Researcher: The target is the bacterial Stage 0 sporulation protein A homolog: MANILIVEDDYILNRGIQIALKKDGHEVVGAYSFFEGVEFLVKMQFDLFLLDINLPDGNGIAFCKKLREKSSSPVLFLTANDTEEEMLEGYEAGCDDYIAKPFSIAVLRKKIQVLLKRINSEHKKKSILQFGDLEIDREQMIVRKSGEEVHLTGKEYSLLEYLALRQGKVLTRRVLLEQVWDVDSNFIDENTLSVHVRRLRQKLEKDPKNPVYIVTVFGIGYIFGKELP

The starting binder is this nanobody, numbered sequentially along its chain: EVQLVESGGGLVQPGGSLRLSCAASGFISDIFGMSWVRQAPGKGLEWIGTIIIDVGNFYNPSLKSLVTISRDNSKNTLYLQMNSLRAEDTATYYCAARRGRSSPSSGRGFDYWGQGTTVTVSS

Computed backbone of the complex, before any changes:
Amino acid sequence: MANILIVEDDYILNRGIQIALKKDGHEVVGAYSFFEGVEFLVKMQFDLFLLDINLPDGNGIAFCKKLREKSSSPVLFLTANDTEEEMLEGYEAGCDDYIAKPFSIAVLRKKIQVLLKRINSEHKKKSILQFGDLEIDREQMIVRKSGEEVHLTGKEYSLLEYLALRQGKVLTRRVLLEQVWDVDSNFIDENTLSVHVRRLRQKLEKDPKNPVYIVTVFGIGYIFGKELP
Amino acid sequence: EVQLVESGGGLVQPGGSLRLSCAASGFISDIFGMSWVRQAPGKGLEWIGTIIIDVGNFYNPSLKSLVTISRDNSKNTLYLQMNSLRAEDTATYYCAARRGRSSPSSGRGFDYWGQGTTVTVSS
Repeated sequence: MANILIVEDDYILNRGIQIALKKDGHEVVGAYSFFEGVEFLVKMQFDLFLLDINLPDGNGIAFCKKLREKSSSPVLFLTANDTEEEMLEGYEAGCDDYIAKPFSIAVLRKKIQVLLKRINSEHKKKSILQFGDLEIDREQMIVRKSGEEVHLTGKEYSLLEYLALRQGKVLTRRVLLEQVWDVDSNFIDENTLSVHVRRLRQKLEKDPKNPVYIVTVFGIGYIFGKELP
Repeated sequence: EVQLVESGGGLVQPGGSLRLSCAASGFISDIFGMSWVRQAPGKGLEWIGTIIIDVGNFYNPSLKSLVTISRDNSKNTLYLQMNSLRAEDTATYYCAARRGRSSPSSGRGFDYWGQGTTVTVSS
């Protein structure tokens, strides 16, 4: 499911595309002019843009150039003119693909599916933290060591995630206890942190006595390492 | 009501430069964007470029570095600077504008048009 803006002045074509993409489960907004497209762009957020190149009040390539100043969302051009010069100009403006008119709705739906699959893949990669052979999938709360899932308790995971998100930053024992454990209670046993660090090291470090991920800063606390710049 | 008056057209030698002006008057506070459009003899309308308030400038890629659109807010005047003019740039040049709307709606892109100013590029 994605938010899609269509900018196409042919009413029947625009409506037909809207109907087809809504059946695929997308939220679809149709603009029938360049100005209307810009009005929607200012007021709403979109995951994919379907742009007619030639519009009576503007140009889809010009739209794409402006969009690329702030967005990497996929752009698919609709074109009646597929000359080499126009296609090169579109790619230089930052479009992802084009489709020549007349086109099949089935082909359009496939092209959109491919473009959206790339977004989903990139979104997943950004939610995954990688440190050497340690992988933390924050969306699923799964930790893998050398590709194999490592079972962590809820607190072990929370401690690991908090440290890993702050790679290279020295975190005091007090900060870790306050941020990872509930701070409503003053009865947080400081040995609790040490036990959880020991358990994490046993599960994640090749040699827990010489850790490379969760490193002690004597007298202060811990730092998450493995590939400090 | 919004009125748009173009000026600055005339005869120019090939390779020359020219700046066209479009003075806007009336209820201009509701203008969303302003554009230049031209029509060569016997041809259809060709969009040159647009300035949209708080968004920026948009240009026809075929005219890239040949044209520059700017606006003087204190004078409510839109300008079109054209350089390295050629015979094919001979046309009537129109200023056009689009009102802002509280919600997007269907319709044509331009609400107001000027009468046009003629540019002739000839030796």

Modeller: Every structure and outcome here is a prediction, and none rests on measurement.

Researcher: The first variant changes F to K at position 32, in the binder's CDR1. The phenylalanine rests against target F35 and E39. Does that leave binding intact?

Modeller: Yes, predicted binding is essentially untouched, and the starting design remains the incumbent. The lysine only grazes target E39. Elsewhere, binder T50 gains a hydrogen bond to the backbone of target D57, while binder I52 and F58 pick up target F34 and V38, respectively. Binder V55 loses its backbone hydrogen bond to target K66, and binder F58 and F110 let go of target A62 and F35. The gains may offset the losses.

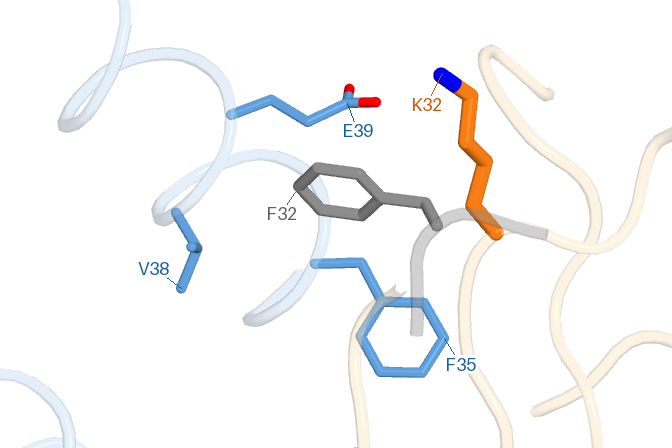
F to K at binder position 32, with the old side chain gray, the new one orange, and target F35, V38 and E39 blue. The close-ups each come from a single predicted structure, whose polar contacts are dashed; the text goes by what most predictions agree on, which may be fewer bonds.

Researcher: Next come R to V at position 98 and S to E at position 102, both in CDR3. The arginine lies against target F35 and forms a salt bridge with target E39, while the serine has a backbone hydrogen bond to target K43. Suppose I say the pair would impair recognition. True?

Modeller: True, recognition is predicted to suffer badly, so neither is kept. No reliable pose emerges to show new contacts. Removing a positive charge and adding a negative one may suit the target's acidic E36 and E39 poorly, but the two effects cannot be separated.

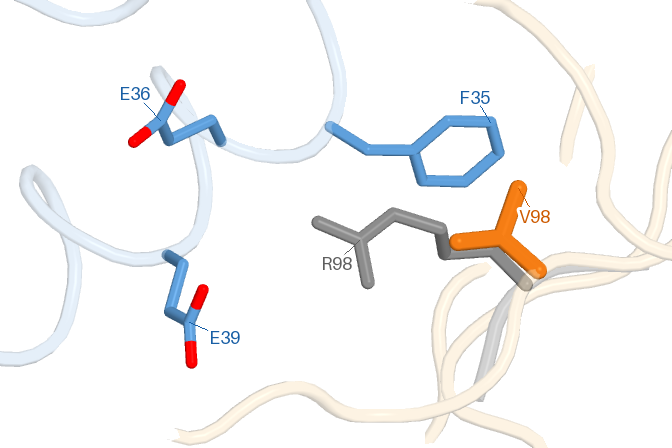
R to V at binder position 98, with target F35, E36 and E39.

Researcher: Binder R99, in CDR3, only brushes target E39. Does R to N at position 99 improve binding, or is it a liability?

Modeller: Neither; it is predicted to be neutral, and the incumbent stays. Asparagine brushes the same glutamate, which suggests that this arginine's charge contributes little.

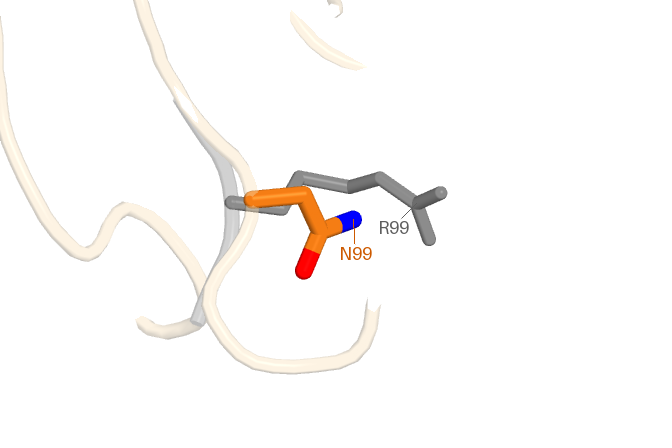
R to N at binder position 99, with no target residue near enough to draw.

Researcher: Take G to D at position 56, in CDR2, with S to Y at position 106, in CDR3. The glycine has marginal contact with target K66, and the serine with target Y32 and E36. Do these changes leave binding intact?

Modeller: No, they severely impair predicted binding and are dropped. The binder has no dependable placement on the target. The loop may need glycine's flexibility, or tyrosine may be too bulky, but neither cause is isolated.

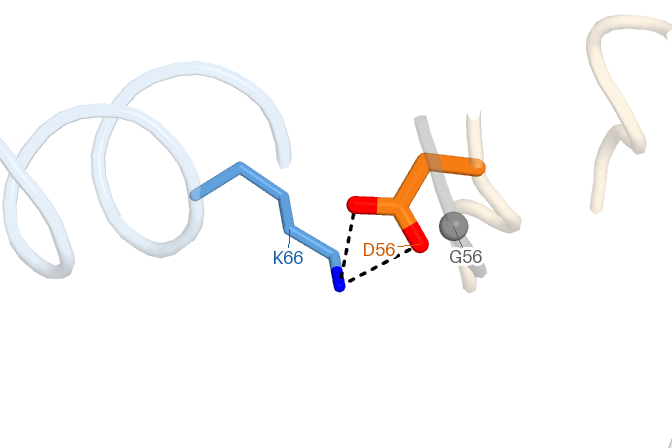
G to D at binder position 56, with target K66.

Researcher: Binder S103, in CDR3, has no stable contact with the target. Is it true that S to R at position 103 would impair recognition?

Modeller: Not true; predicted recognition improves, and this variant becomes the incumbent. The arginine has no stable contact in this model either, so contacts do not explain the gain. Longer-range attraction to the acidic surface is one possibility.

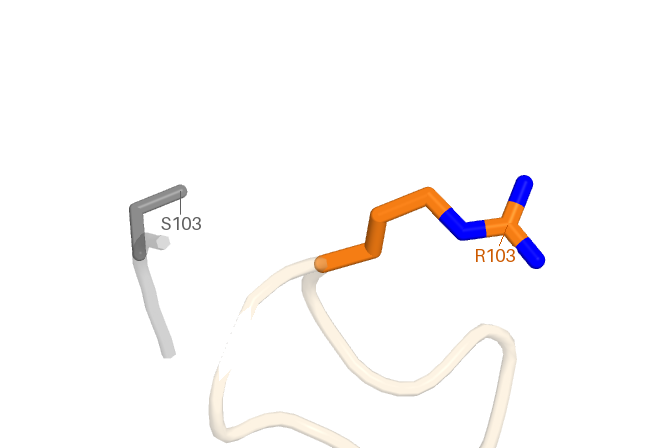
S to R at binder position 103, with the old binder overlaid on the new pose and no target residue near enough to draw.

Researcher: Binder I52, in CDR2, sits against F35 and V38 on a target helix. Is I to M at position 52 an improvement or a liability?

Modeller: It is a serious liability for predicted binding, so isoleucine stays. The variant yields no trustworthy pose. Both residues are hydrophobic, so shape probably matters: a short, branched side chain may fit where a longer, flexible one does not.

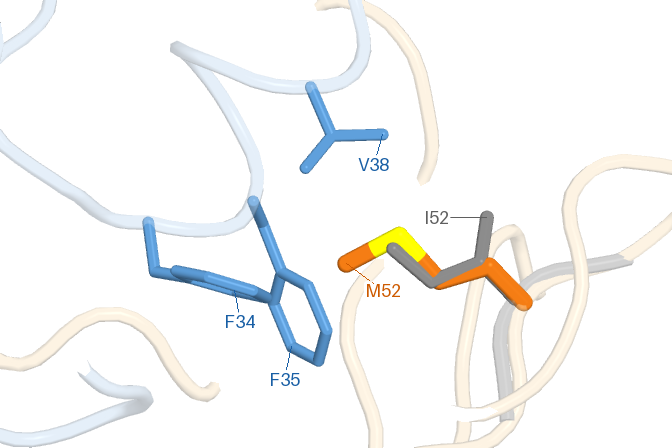
I to M at binder position 52, with target F34, F35 and V38.

Researcher: Now consider G to R at position 100 and R to K at position 108, both in CDR3. The glycine makes no lasting contact, and the old arginine skims target S33. Is binding left intact?

Modeller: Yes, and it is predicted to improve, so both changes join the incumbent. Binder R100 lightly touches target E39, binder K108 grazes target P56 and D57, and binder P104 gains packing against target Y32. Positive charges near acidic residues may help, though neither change can take the credit alone.

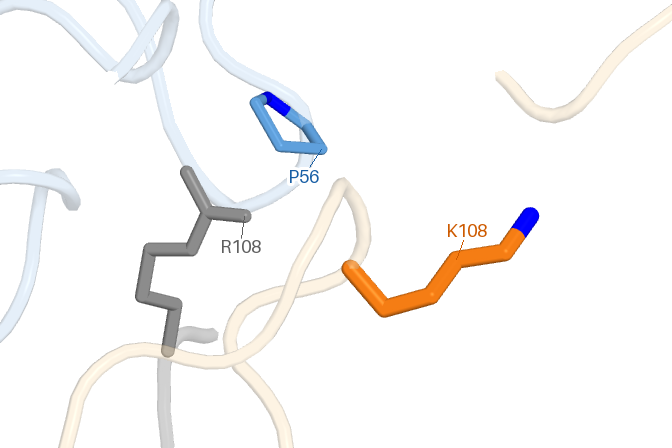
R to K at binder position 108, with target P56 and the old binder overlaid on the new pose.

Researcher: Binder R101, in CDR3, makes a backbone hydrogen bond to target E39. Changing R to G at position 101 would impair recognition: true?

Modeller: Not true; modelled recognition improves, and the glycine is carried forward. The backbone bond survives, although binder P104 loses its packing against target Y32. That bond needs no side chain, and glycine may let the loop make it with less strain.

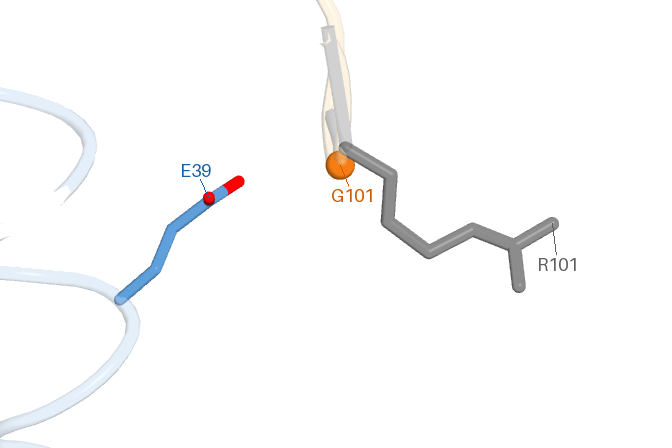
R to G at binder position 101, with target E39.

Researcher: In this incumbent, binder R98 hydrogen-bonds to target S33 and lies against target F35. Does R to Y at position 98 improve binding, or is it a liability?

Modeller: It is a major predicted liability, and the incumbent stands. Tyrosine keeps the contact with target F35 and hydrogen-bonds to target E39 instead of S33. That probably cannot replace a positive charge amid the target's acidic residues.

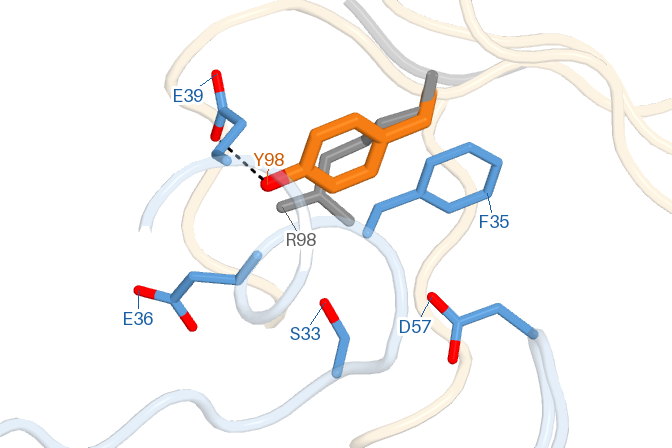
R to Y at binder position 98, with target S33, F35, E36, E39 and D57.

Researcher: What about R to T at position 98, starting from those same contacts with target S33 and F35? Does that leave binding intact?

Modeller: No, computed binding is greatly impaired, so arginine stays. Threonine still meets target F35 but lacks the hydrogen bond, while binder P104 settles against target S33. With both large and small neutral replacements faring poorly, arginine's combination of charge and reach seems important.

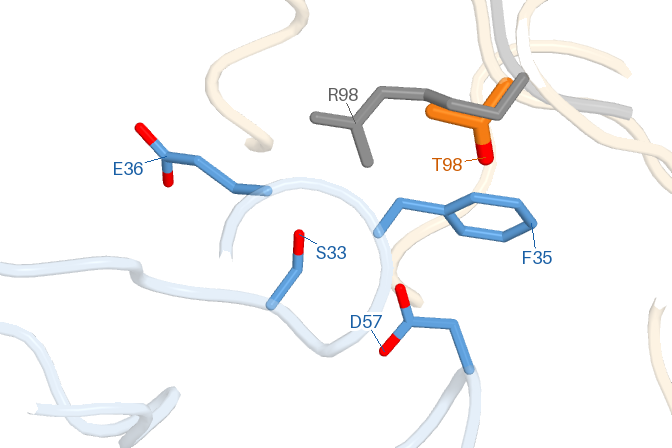
R to T at binder position 98, with target S33, F35, E36 and D57.

Researcher: Binder K108 just grazes P56 and D57 in a target loop. Is it true that K to W at position 108 would impair recognition?

Modeller: True, predicted recognition falls sharply, and lysine is retained. Tryptophan packs against target P56 but no longer touches target D57. The extra packing may not repay the lost charge, or the ring may be awkward to accommodate.

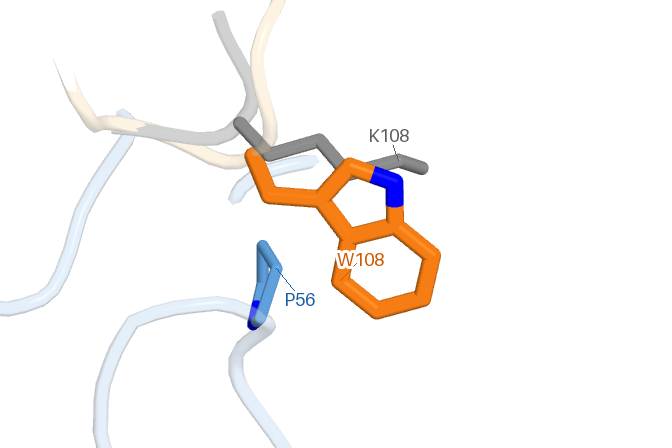
K to W at binder position 108, with target P56.

Researcher: Take N to Q at position 57, in CDR2, with R to L at position 103. The asparagine brushes target K66. In the present incumbent, the arginine rests on target Y32 and forms a salt bridge with target E36. Improvement or liability?

Modeller: A large liability for predicted binding, so neither is adopted. Neither new residue holds a steady contact with the target. Losing the salt bridge is a plausible cause, but the glutamine could also contribute.

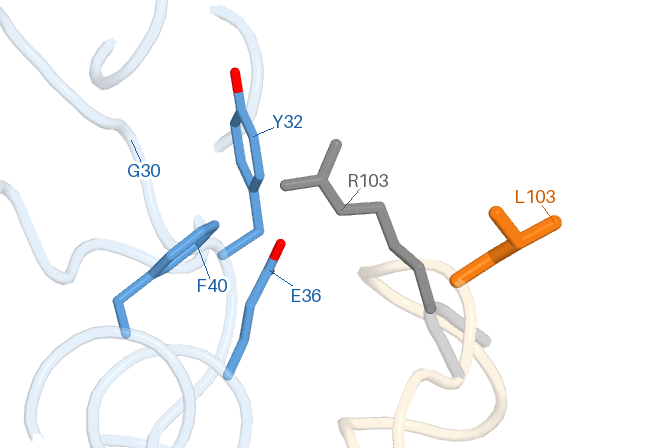
R to L at binder position 103, with target G30, Y32, E36 and F40.

Researcher: Binder R99 still has only a faint contact with target E39. Does R to N at position 99 leave binding intact in this incumbent?

Modeller: Yes, predicted binding is essentially untouched, and the incumbent is unchanged. Asparagine keeps that faint contact, so the charge again appears dispensable, even with different neighbours.

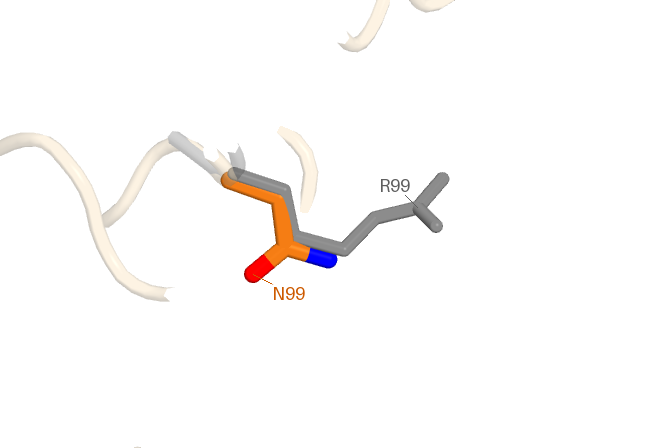
R to N at binder position 99, with no target residue within drawing distance.

Researcher: Consider F to L at position 58, in CDR2, and G to Q at position 101. The phenylalanine nestles against target F34, A62 and K66, and the glycine has its backbone bond to target E39. Together they would impair recognition: true?

Modeller: True, modelled recognition is much worse, and both are set aside. Leucine keeps target F34 and K66 but loses A62. Glutamine merely brushes target E39, without the backbone bond, and binder F32 loses contact with target V38. Thinner packing, an altered loop or both could be responsible.

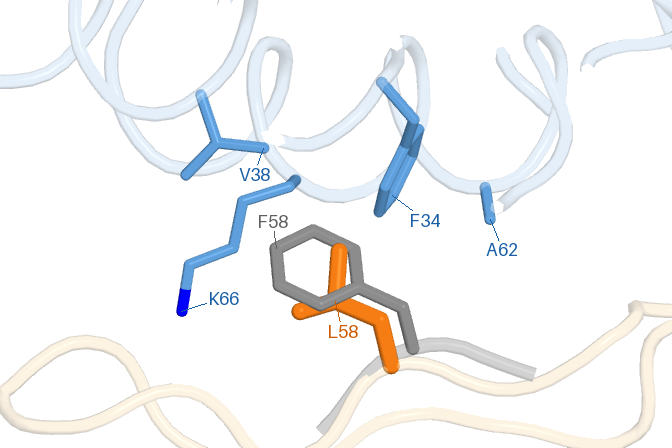
F to L at binder position 58, with target F34, V38, A62 and K66.

Researcher: Which design comes out best overall?

Modeller: The incumbent, carrying G to R at position 100, R to G at position 101, S to R at position 103 and R to K at position 108. It is predicted to bind far better than the start, with a confidently modelled interface: EVQLVESGGGLVQPGGSLRLSCAASGFISDIFGMSWVRQAPGKGLEWIGTIIIDVGNFYNPSLKSLVTISRDNSKNTLYLQMNSLRAEDTATYYCAARRRGSRPSSGKGFDYWGQGTTVTVSS

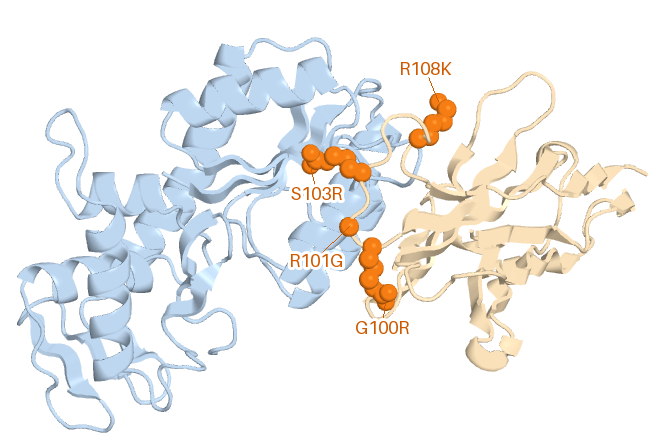
The whole final complex, with the target pale blue, the binder pale orange and side chains that differ from the start as orange spheres.

Researcher: What does this target want from a binder?

Modeller: The predictions favor a well-fitted hydrophobic centre. Binder F32, T50, I52 and F110 gather around target F35, binder V55 meets target V38 and K66, and binder F58 spans target F34, A62 and K66. The framework contributes too, with binder W47 covering target D57 to N59 and A62, and binder P61 meeting target N59, I61 and E89. Position 52 prefers isoleucine to methionine, whereas position 32 tolerates lysine.

In CDR3, they favor well-placed positive charge: arginine at 98 against target S33 and F35, arginine at 103 by target Y32 and E36, and lysine over tryptophan at 108. Charge is not needed everywhere, since position 99 accepts asparagine and position 101 does better with glycine, keeping its backbone bond to target E39.

They argue against neutral replacements at 98, a longer side chain at 52 and a bulky aromatic at 108. The changes tried at 56, 57, 58, 102 and 106 also warrant caution, though each fares poorly as part of a pair and its own effect is unknown.